# Minibinder substitutions against a DNA helicase

The target is a DNA helicase from Candidatus Accumulibacter.

Target sequence: MPSRLITTWSEHDSAVQEILDLSPSTLQVFDEDLSPLKLENPERIAALNRLLAFGQEGRQLTIVVQKTDFVRQYSPQLLKLLRVYSPTLRIIHAPPHLDALKDSLLIADGRHALVRFHRDHARSRLIIDESQECKPYLKRFEEILGEGGDPISAITLGL

Starting minibinder sequence: SKREELKRKIRELEALLDTPDYKSLAPYFRDQFTEEDVDADDITDDELDAIYDTVLGHRPVAIEIYRRRNQ

This is the structural model for those sequences.
Amino acid sequence: MPSRLITTWSEHDSAVQEILDLSPSTLQVFDEDLSPLKLENPERIAALNRLLAFGQEGRQLTIVVQKTDFVRQYSPQLLKLLRVYSPTLRIIHAPPHLDALKDSLLIADGRHALVRFHRDHARSRLIIDESQECKPYLKRFEEILGEGGDPISAITLGL
Amino acid sequence: SKREELKRKIRELEALLDTPDYKSLAPYFRDQFTEEDVDADDITDDELDAIYDTVLGHRPVAIEIYRRRNQ
């Protein structure tokens, strides 16, 4: 199936929820700060908890952020999940040599993805149930993750 | 035009990624944007500027990753 074009923040918000509603066992996120994903919404926290608590063997939630301030100041429920489910849930502060990357990735089960072209705009490509279309983005995420970075600790953030 | 300049930059980046030194970095950049994405009827000038900013950011990241891997 061809990918779908997302052009508004309302469509972007619906696409995030659509992916989470598919009950993925693995989820990879690369984003500037997570703020557009609105992960603190109760439905989204519930979806993440469902993955972490009840997901299949091999379940994994890996988040790479370029800036940590939003997580520290505005993400208390996500940080509670980090405390309970580390290392199944990891949140990593990307190293500075990646600072010029401007896109965002949300990848589920290697076959669903929301790829936002630039952090300042909603314009995105949504891929549902197309593993071959997701392969380049999963490889991109793995390269980003392979550059290292500093894990975020719930203890260090005072939660 | 902004579209033609962006298409040229995308092609220049892809050409870099086809060289032996940078070929292993293709997963960072390949298939993220197509010329069809740039030619979309409803794309605004602000969105074109943003995509251009994204493509421009790829080159220094690729160079730095290559440098770090070859130290």
């Amino acid at each position: 199936m061809p990918s779908r074009l997302i052009t508004t923040w309302s469509e972007h918000d619906s696409a995030v929820q659509e992916i989470l509603d598919l009950s993925p066992s693995t989820l990879q996120v690369f984003d500037e700060d997570l703020s557009p994903l609105k992960l603190e919404n109760p439905e989204r926290i519930a979806a993440l908890n469902r993955l972490l608590a009840f997901g299949q063997e091999g379940r994994q939630l890996t988040i790479v952020v370029q800036k940590t301030d939003f997580v520290r100041q505005y993400s208390p429920q996500l940080l509670k999940l980090l405390r309970v489910y580390s290392p199944t849930l990891r949140i990593i502060h990307a190293p500075p040599h990646l600072d010029a990357l401007k896109d965002s990735l949300l990848i589920a089960d290697g076959r669903h993805a929301l790829v936002r072209f630039h952090r300042d705009h909603a314009r995105s490509r949504l891929i549902i149930d197309e593993s071959q279309e997701c392969k380049p983005y999963l490889k991109r995420f793995e390269e980003i993750l392979g550059e290292g970075g500093d894990p975020i600790s719930a203890i260090t953030l005072g939660l | 035009s902004k579209r033609e300049e962006l298409k040229r930059k995308i092609r220049e980046l892809e050409a870099l990624l086809d060289t032996p030194d940078y070929k292993s970095l293709a997963p960072y950049f390949r298939d993220q944007f197509t010329e069809e994405d740039v030619d979309a009827d409803d794309i605004t000038d602000d969105e074109l500027d943003a995509i251009y900013d994204t493509v421009l950011g790829h080159r220094p990241v690729a160079i730095e990753i290559y440098r770090r891997r070859n130290q």

All structures and binding changes described here are computational predictions, not experimental observations.

## Helix 4 along the target surface

The first trial, A50Q/D53T in the binder's helix 4, is predicted to impair binding. Q50 sits against target H118 and H121, as the alanine does. T53 keeps a hydrogen bond to target H118 but gives up the aspartate's packing there and its salt bridge to target K102. The missing charge is a plausible cause, though the two substitutions cannot be separated. The starting design remains the reference, the best design so far on which each trial is built.

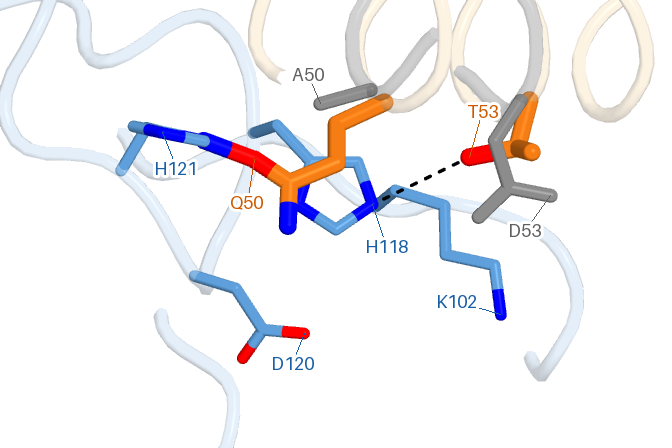
A50Q/D53T near target K102, H118 and H121, with old side chains in gray, new ones in orange and target residues in blue. Only one of the repeated predictions is pictured each time, with dashes for its possible hydrogen bonds; only those that persist from model to model count as bonds in the text.

G57L, a turn further along the helix, is predicted to impair binding severely. The glycine only grazes target A100, and the leucine variant cannot be placed reliably on the target. There may be too little room here for a bulky side chain.

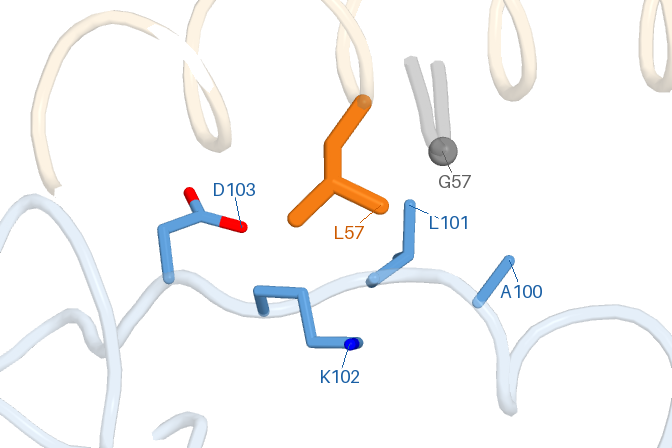
G57L beside target A100, L101, K102 and D103.

With E47W, near the start of helix 4, the prediction is impaired binding. Both side chains lie against target H121 and R123, but only glutamate can form the salt bridge to R123. Binder I43 also loses contact with that arginine, and binder D37 loses its salt bridge to target R125. A new contact between binder Y28 and target R140 apparently cannot make up for the lost charge pairs.

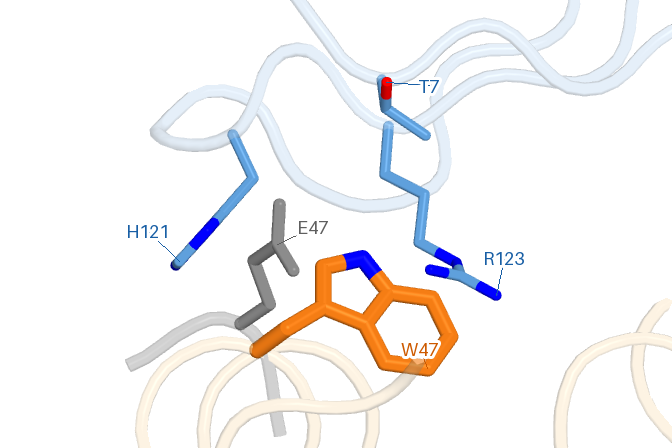
E47W with target T7, H121 and R123.

At the helix's far end, R68H is predicted to impair binding sharply. The arginine rests against target H97, while the histidine variant has no dependable bound arrangement. Arginine's reach or charge may matter here.

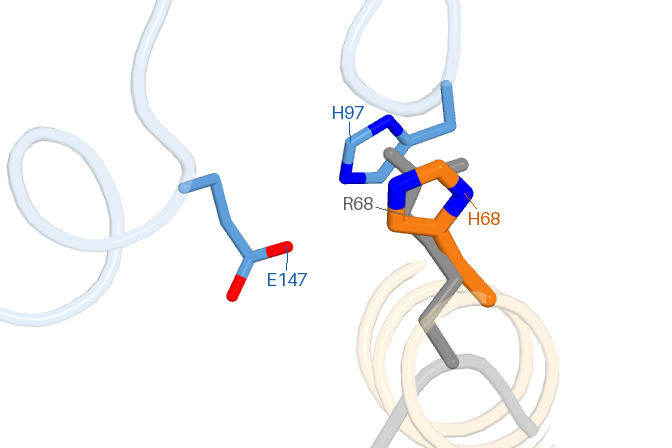
R68H near target H97 and E147.

## Contacts from helices 2 and 4

Y28F/R69H is predicted to leave binding about the same. In binder helix 2, F28 preserves the tyrosine's backbone hydrogen bond to target R140 and its packing against target E143 and I144, so the hydroxyl seems dispensable. In helix 4, H69 replaces salt bridges to target E143 and E147 with a hydrogen bond to E147. The pair is not carried forward.

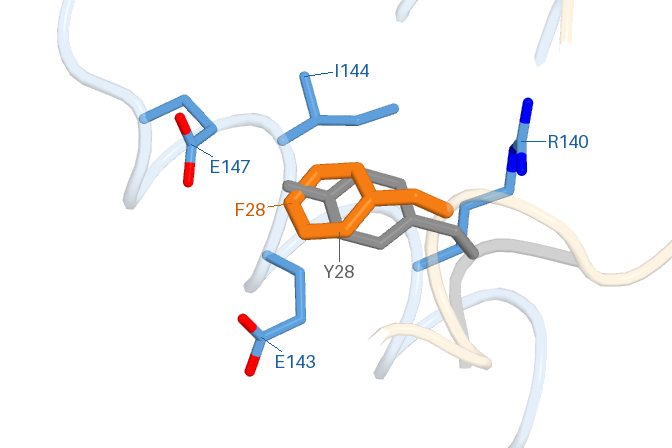
Y28F with target R140, E143, I144 and E147.

V61Y, in helix 4, is predicted to impair binding greatly. Valine nestles among target L98, A100 and L101, a hydrophobic patch suited to a compact nonpolar side chain. Tyrosine leaves the binder's placement uncertain, perhaps because its ring is too large for the site.

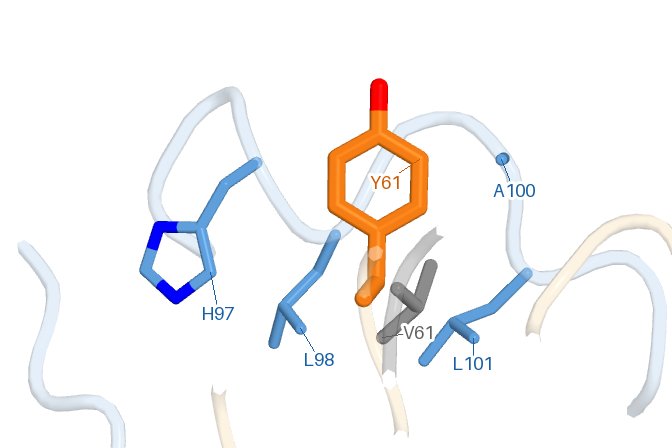
V61Y beside target H97, L98, A100 and L101.

For P27R, in helix 2, the model predicts strongly impaired binding. Proline lies against target K139, and no convincing complex emerges with arginine. Losing proline's backbone constraint could be responsible, as could putting a long charged side chain in its place.

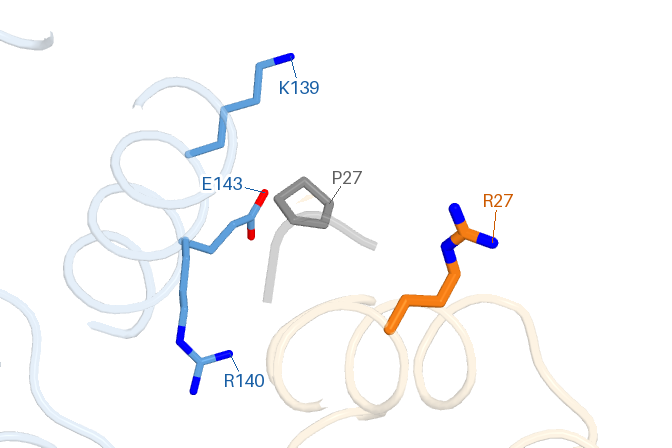
P27R, with the variant overlaid on the earlier design's pose, near target K139, R140 and E143.

Back in helix 4, T54Y is predicted to impair binding badly. Threonine touches target K102 and hydrogen-bonds to the backbone of target F117. Tyrosine trades these for packing against target D103 and F117, while binder Y28 and H58 pick up contacts with target R140. A small, well-placed polar group seems to be worth more here than added bulk.

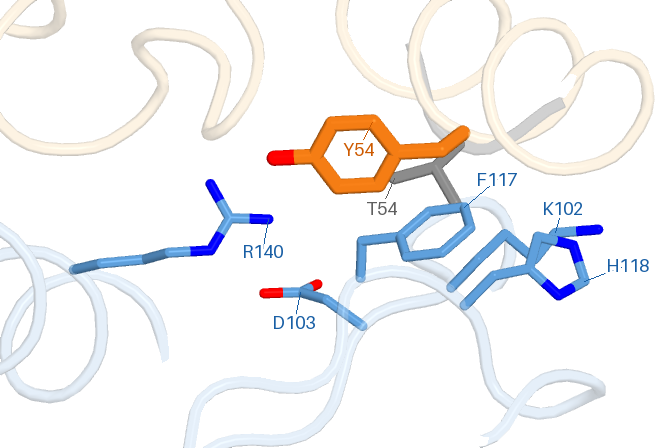
T54Y with target K102, D103, F117, H118 and R140.

P27E/R68M, which alters both helices, is predicted to impair binding heavily. The reference uses these positions to touch target K139 and H97, but the variant's bound structure is too uncertain to read. Neither substitution can be blamed alone. Still, offering K139 an opposite charge and H97 a long neutral side chain is evidently not enough.

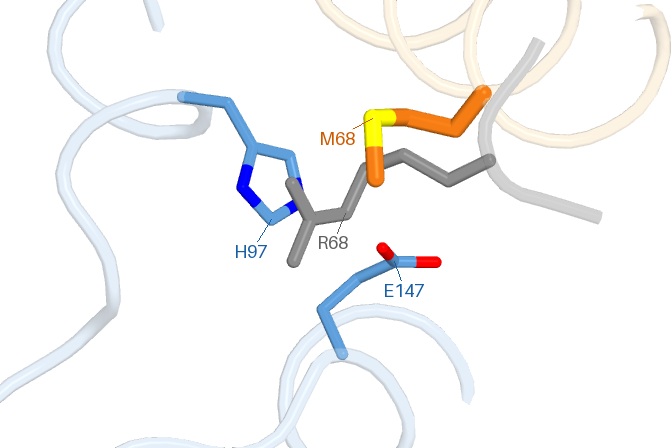
R68M near target H97 and E147.

Predicted binding is essentially unchanged by A50S in helix 4. Serine stays against target H118 and turns alanine's packing with target H121 into a hydrogen bond, while binder Y28 gains contact with target R140. Either small residue appears to fit, and the reference keeps its alanine.

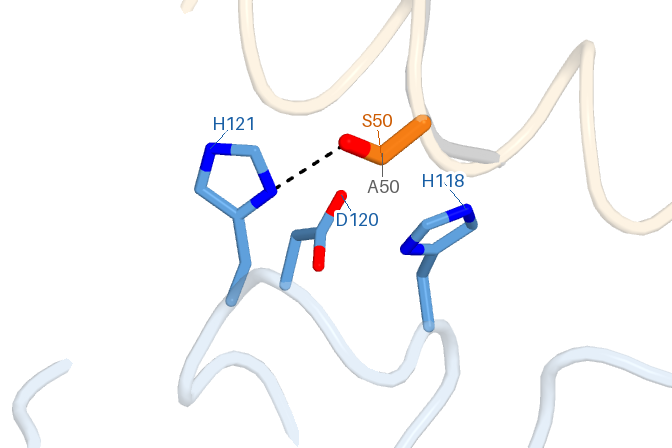
A50S beside target H118, D120 and H121.

## The target helix around R140

R30P, in the binder loop after helix 2, is predicted to improve binding. Arginine only brushes target P136, whereas proline settles against target P136, Y137 and R140. Its compact ring probably suits this surface and may steady the loop, and the substitution also removes a positive charge near R140. The R30P variant becomes the reference.

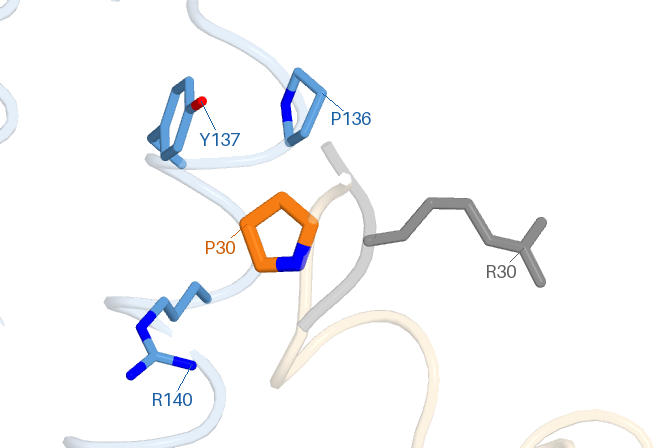
R30P with target P136, Y137 and R140.

On that background, Y28L in helix 2 is predicted to improve binding further. In the current reference, tyrosine packs against and hydrogen-bonds to target E143 and E147. Leucine drops those hydrogen bonds and lies against target E143 and I144, keeping the backbone hydrogen bond to target R140. A smaller aliphatic side chain may fit beside I144 better than an aromatic ring does. The reference now carries Y28L/R30P.

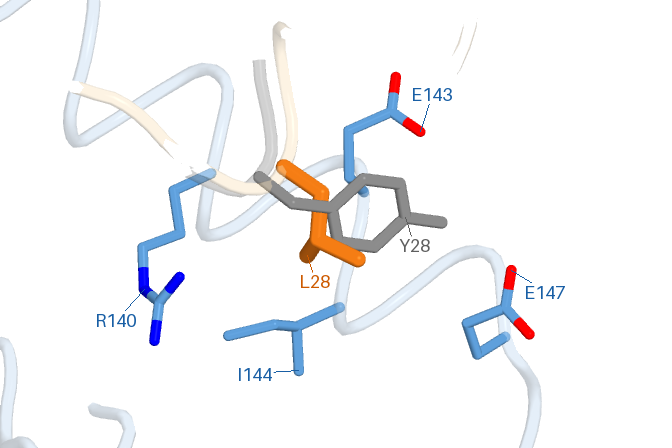
Y28L near target R140, E143, I144 and E147.

## Helix 4 and the loop leading into it

D42G, in the loop before helix 4, is predicted to impair binding. Aspartate forms a salt bridge with target R123, which glycine hardly reaches, and binder H58 loses a hydrogen bond to target R140. As with E47W, removing an acidic partner of R123 appears costly, and glycine may loosen the loop too.

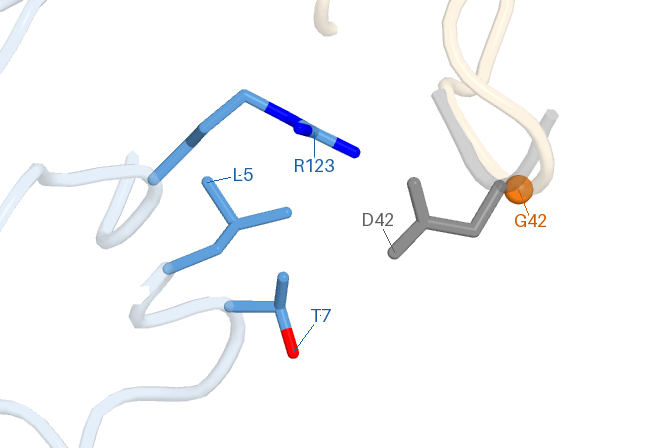
D42G with target L5, T7 and R123.

The model predicts that D53P impairs binding drastically. Aspartate's salt bridge to target K102 and hydrogen bond to target H118 disappear, and proline makes no lasting contact of its own. Binder Q32 gains contact with target Y137, but binder T54, H58 and V61 lose interactions with target F117, R140 and L98, respectively. Proline lacks the backbone NH that a helix relies on, so distortion of helix 4 could explain these wider losses.

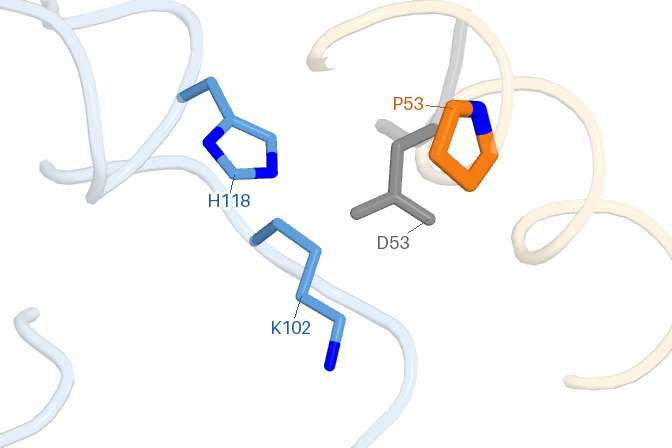
D53P beside target K102 and H118.

Together, the helix 4 substitutions I51M/P60K are predicted to improve binding. Methionine lies against target F117, as isoleucine does, and lysine reaches target A100, where proline has no persistent contact. Binder D31 gains a backbone hydrogen bond to target Y137, and binder Q32 gains packing against target D103 and V115. In exchange, binder T54 loses contact with target K102, and binder R69 loses its salt bridge to target E143.

Removing a mid-helix proline may regularize the helix, and flexible methionine may adapt better to F117, but the trial cannot divide the credit. Both substitutions join the reference.

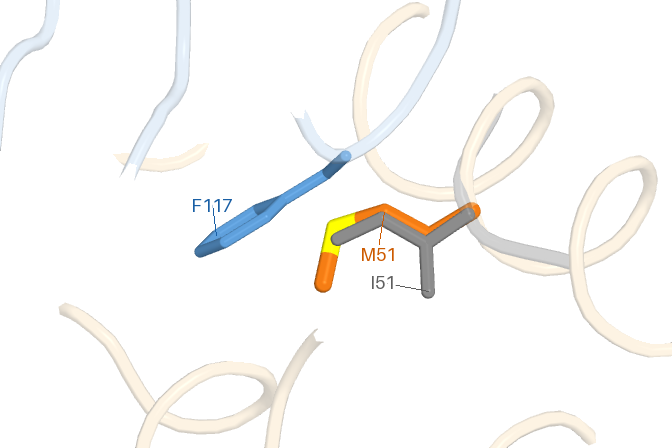
I51M next to target F117.

D46L, at the start of helix 4, makes little difference to predicted binding. The aspartate residue has a backbone hydrogen bond to target H121, while leucine makes only glancing contact there. That bond seems to contribute little, and D46 stays in the reference.

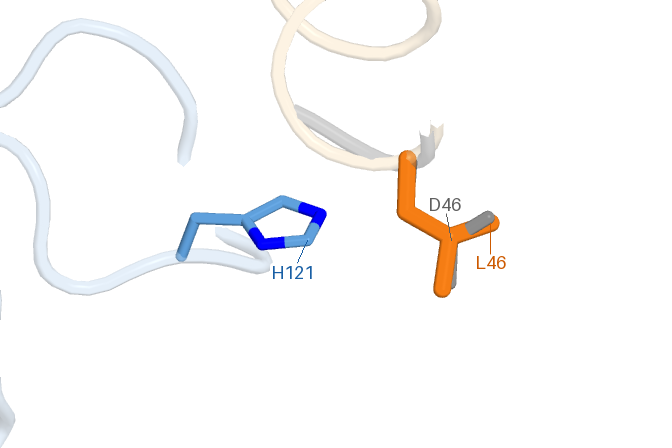
D46L next to target H121.

M51Q/H58E, also in helix 4, leaves predicted binding roughly level. Glutamine maintains the packing against target F117 and adds a hydrogen bond to its backbone. E58 turns histidine's hydrogen bond with target R140 into a salt bridge, but sits near the like charge of target D103. Binder Q32 gains contact with target Y137, while binder D31, D37 and A50 lose interactions with target Y137, F117 and H121, respectively. Gains and losses may cancel, and the pair is not kept.

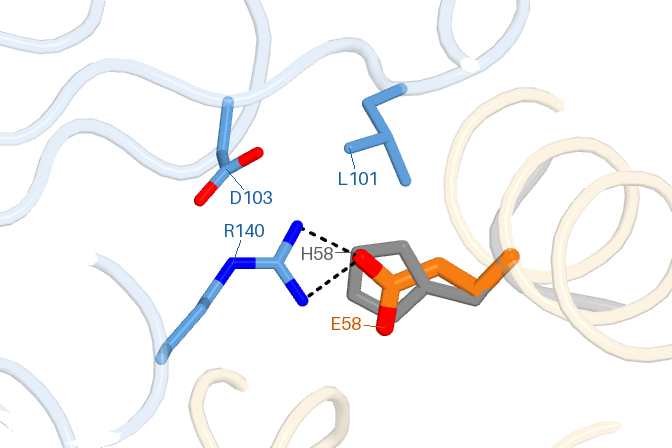
H58E with target L101, D103 and R140.

## The loop after helix 2

Q32D is predicted to have no appreciable effect on binding. Aspartate retains glutamine's packing against target D103 and V115 and adds a salt bridge to target R140. As at binder position 58, repulsion from nearby D103 plausibly offsets the attraction. The reference keeps Q32.

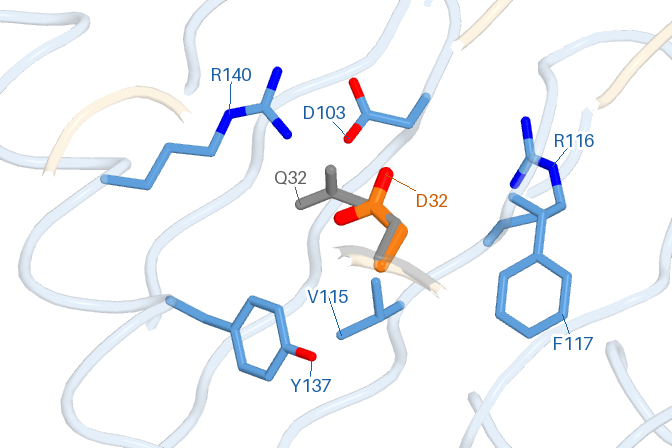
Q32D among target D103, V115, F117, Y137 and R140.

In the same loop, F29Y/P30W is predicted to impair binding by a wide margin. Phenylalanine lightly touches target L101 and R140, and proline fits against target P136, Y137 and R140, but neither replacement holds a stable contact. Binder D31 gains interactions with target R125, P136 and Y137, while binder P27 and Q32 lose contact with target E143 and V115, respectively. The loop seems to rearrange. Losing P30 is a likely contributor given the R30P result, although F29Y may share the blame.

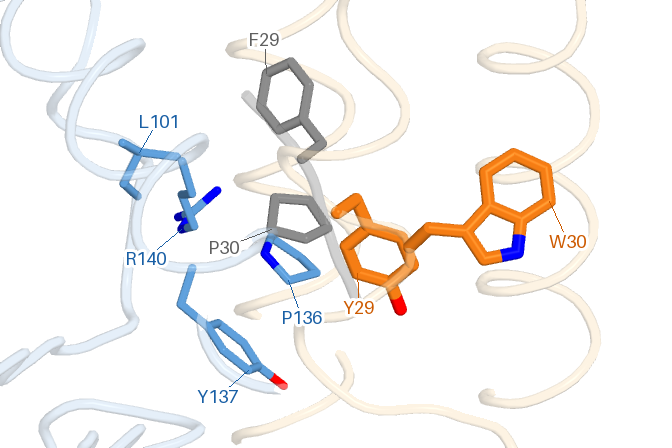
F29Y/P30W near target L101, P136, Y137 and R140.

## The interface as a whole

The best design in the series carries Y28L/R30P/I51M/P60K. The combination is predicted to improve binding greatly over the starting design, and its interface is modelled with confidence.

Final minibinder sequence: SKREELKRKIRELEALLDTPDYKSLAPLFPDQFTEEDVDADDITDDELDAMYDTVLGHRKVAIEIYRRRNQ

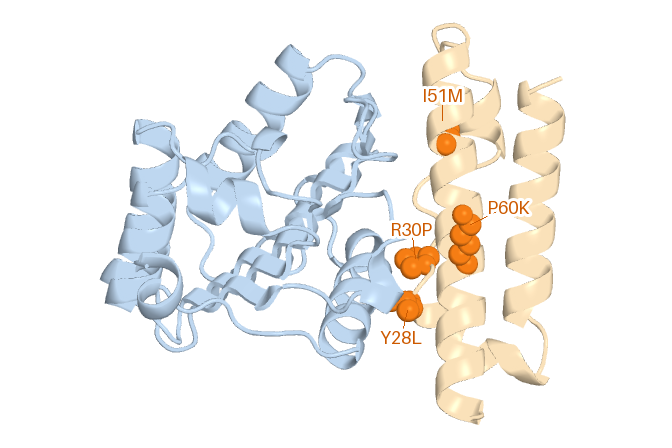
The whole final complex, with the target in pale blue, the binder in pale orange and side chains that differ from the start as orange spheres.

Against the target helix running from P136 to E147, the predictions favor compact nonpolar side chains: proline at binder positions 27 and 30, and leucine at 28. Along target H97 to L101, they favor keeping binder G57, V61 and R68. Binder M51 against target F117 and binder K60 against target A100 are favored as a pair.

The target's basic loop residues appear to want acidic partners, with binder D42 and E47 facing R123 and, less cleanly tested, binder D53 facing K102. Nearby, the predictions favor a small hydrogen-bonding threonine at binder position 54 and accept alanine or serine at 50.

They argue against bulky side chains at binder positions 54, 57 and 61, proline at 53 within helix 4, and removing the acids around target R123. An added salt bridge to target R140 brings no predicted advantage in the variants tried, where the new acid also lies close to target D103.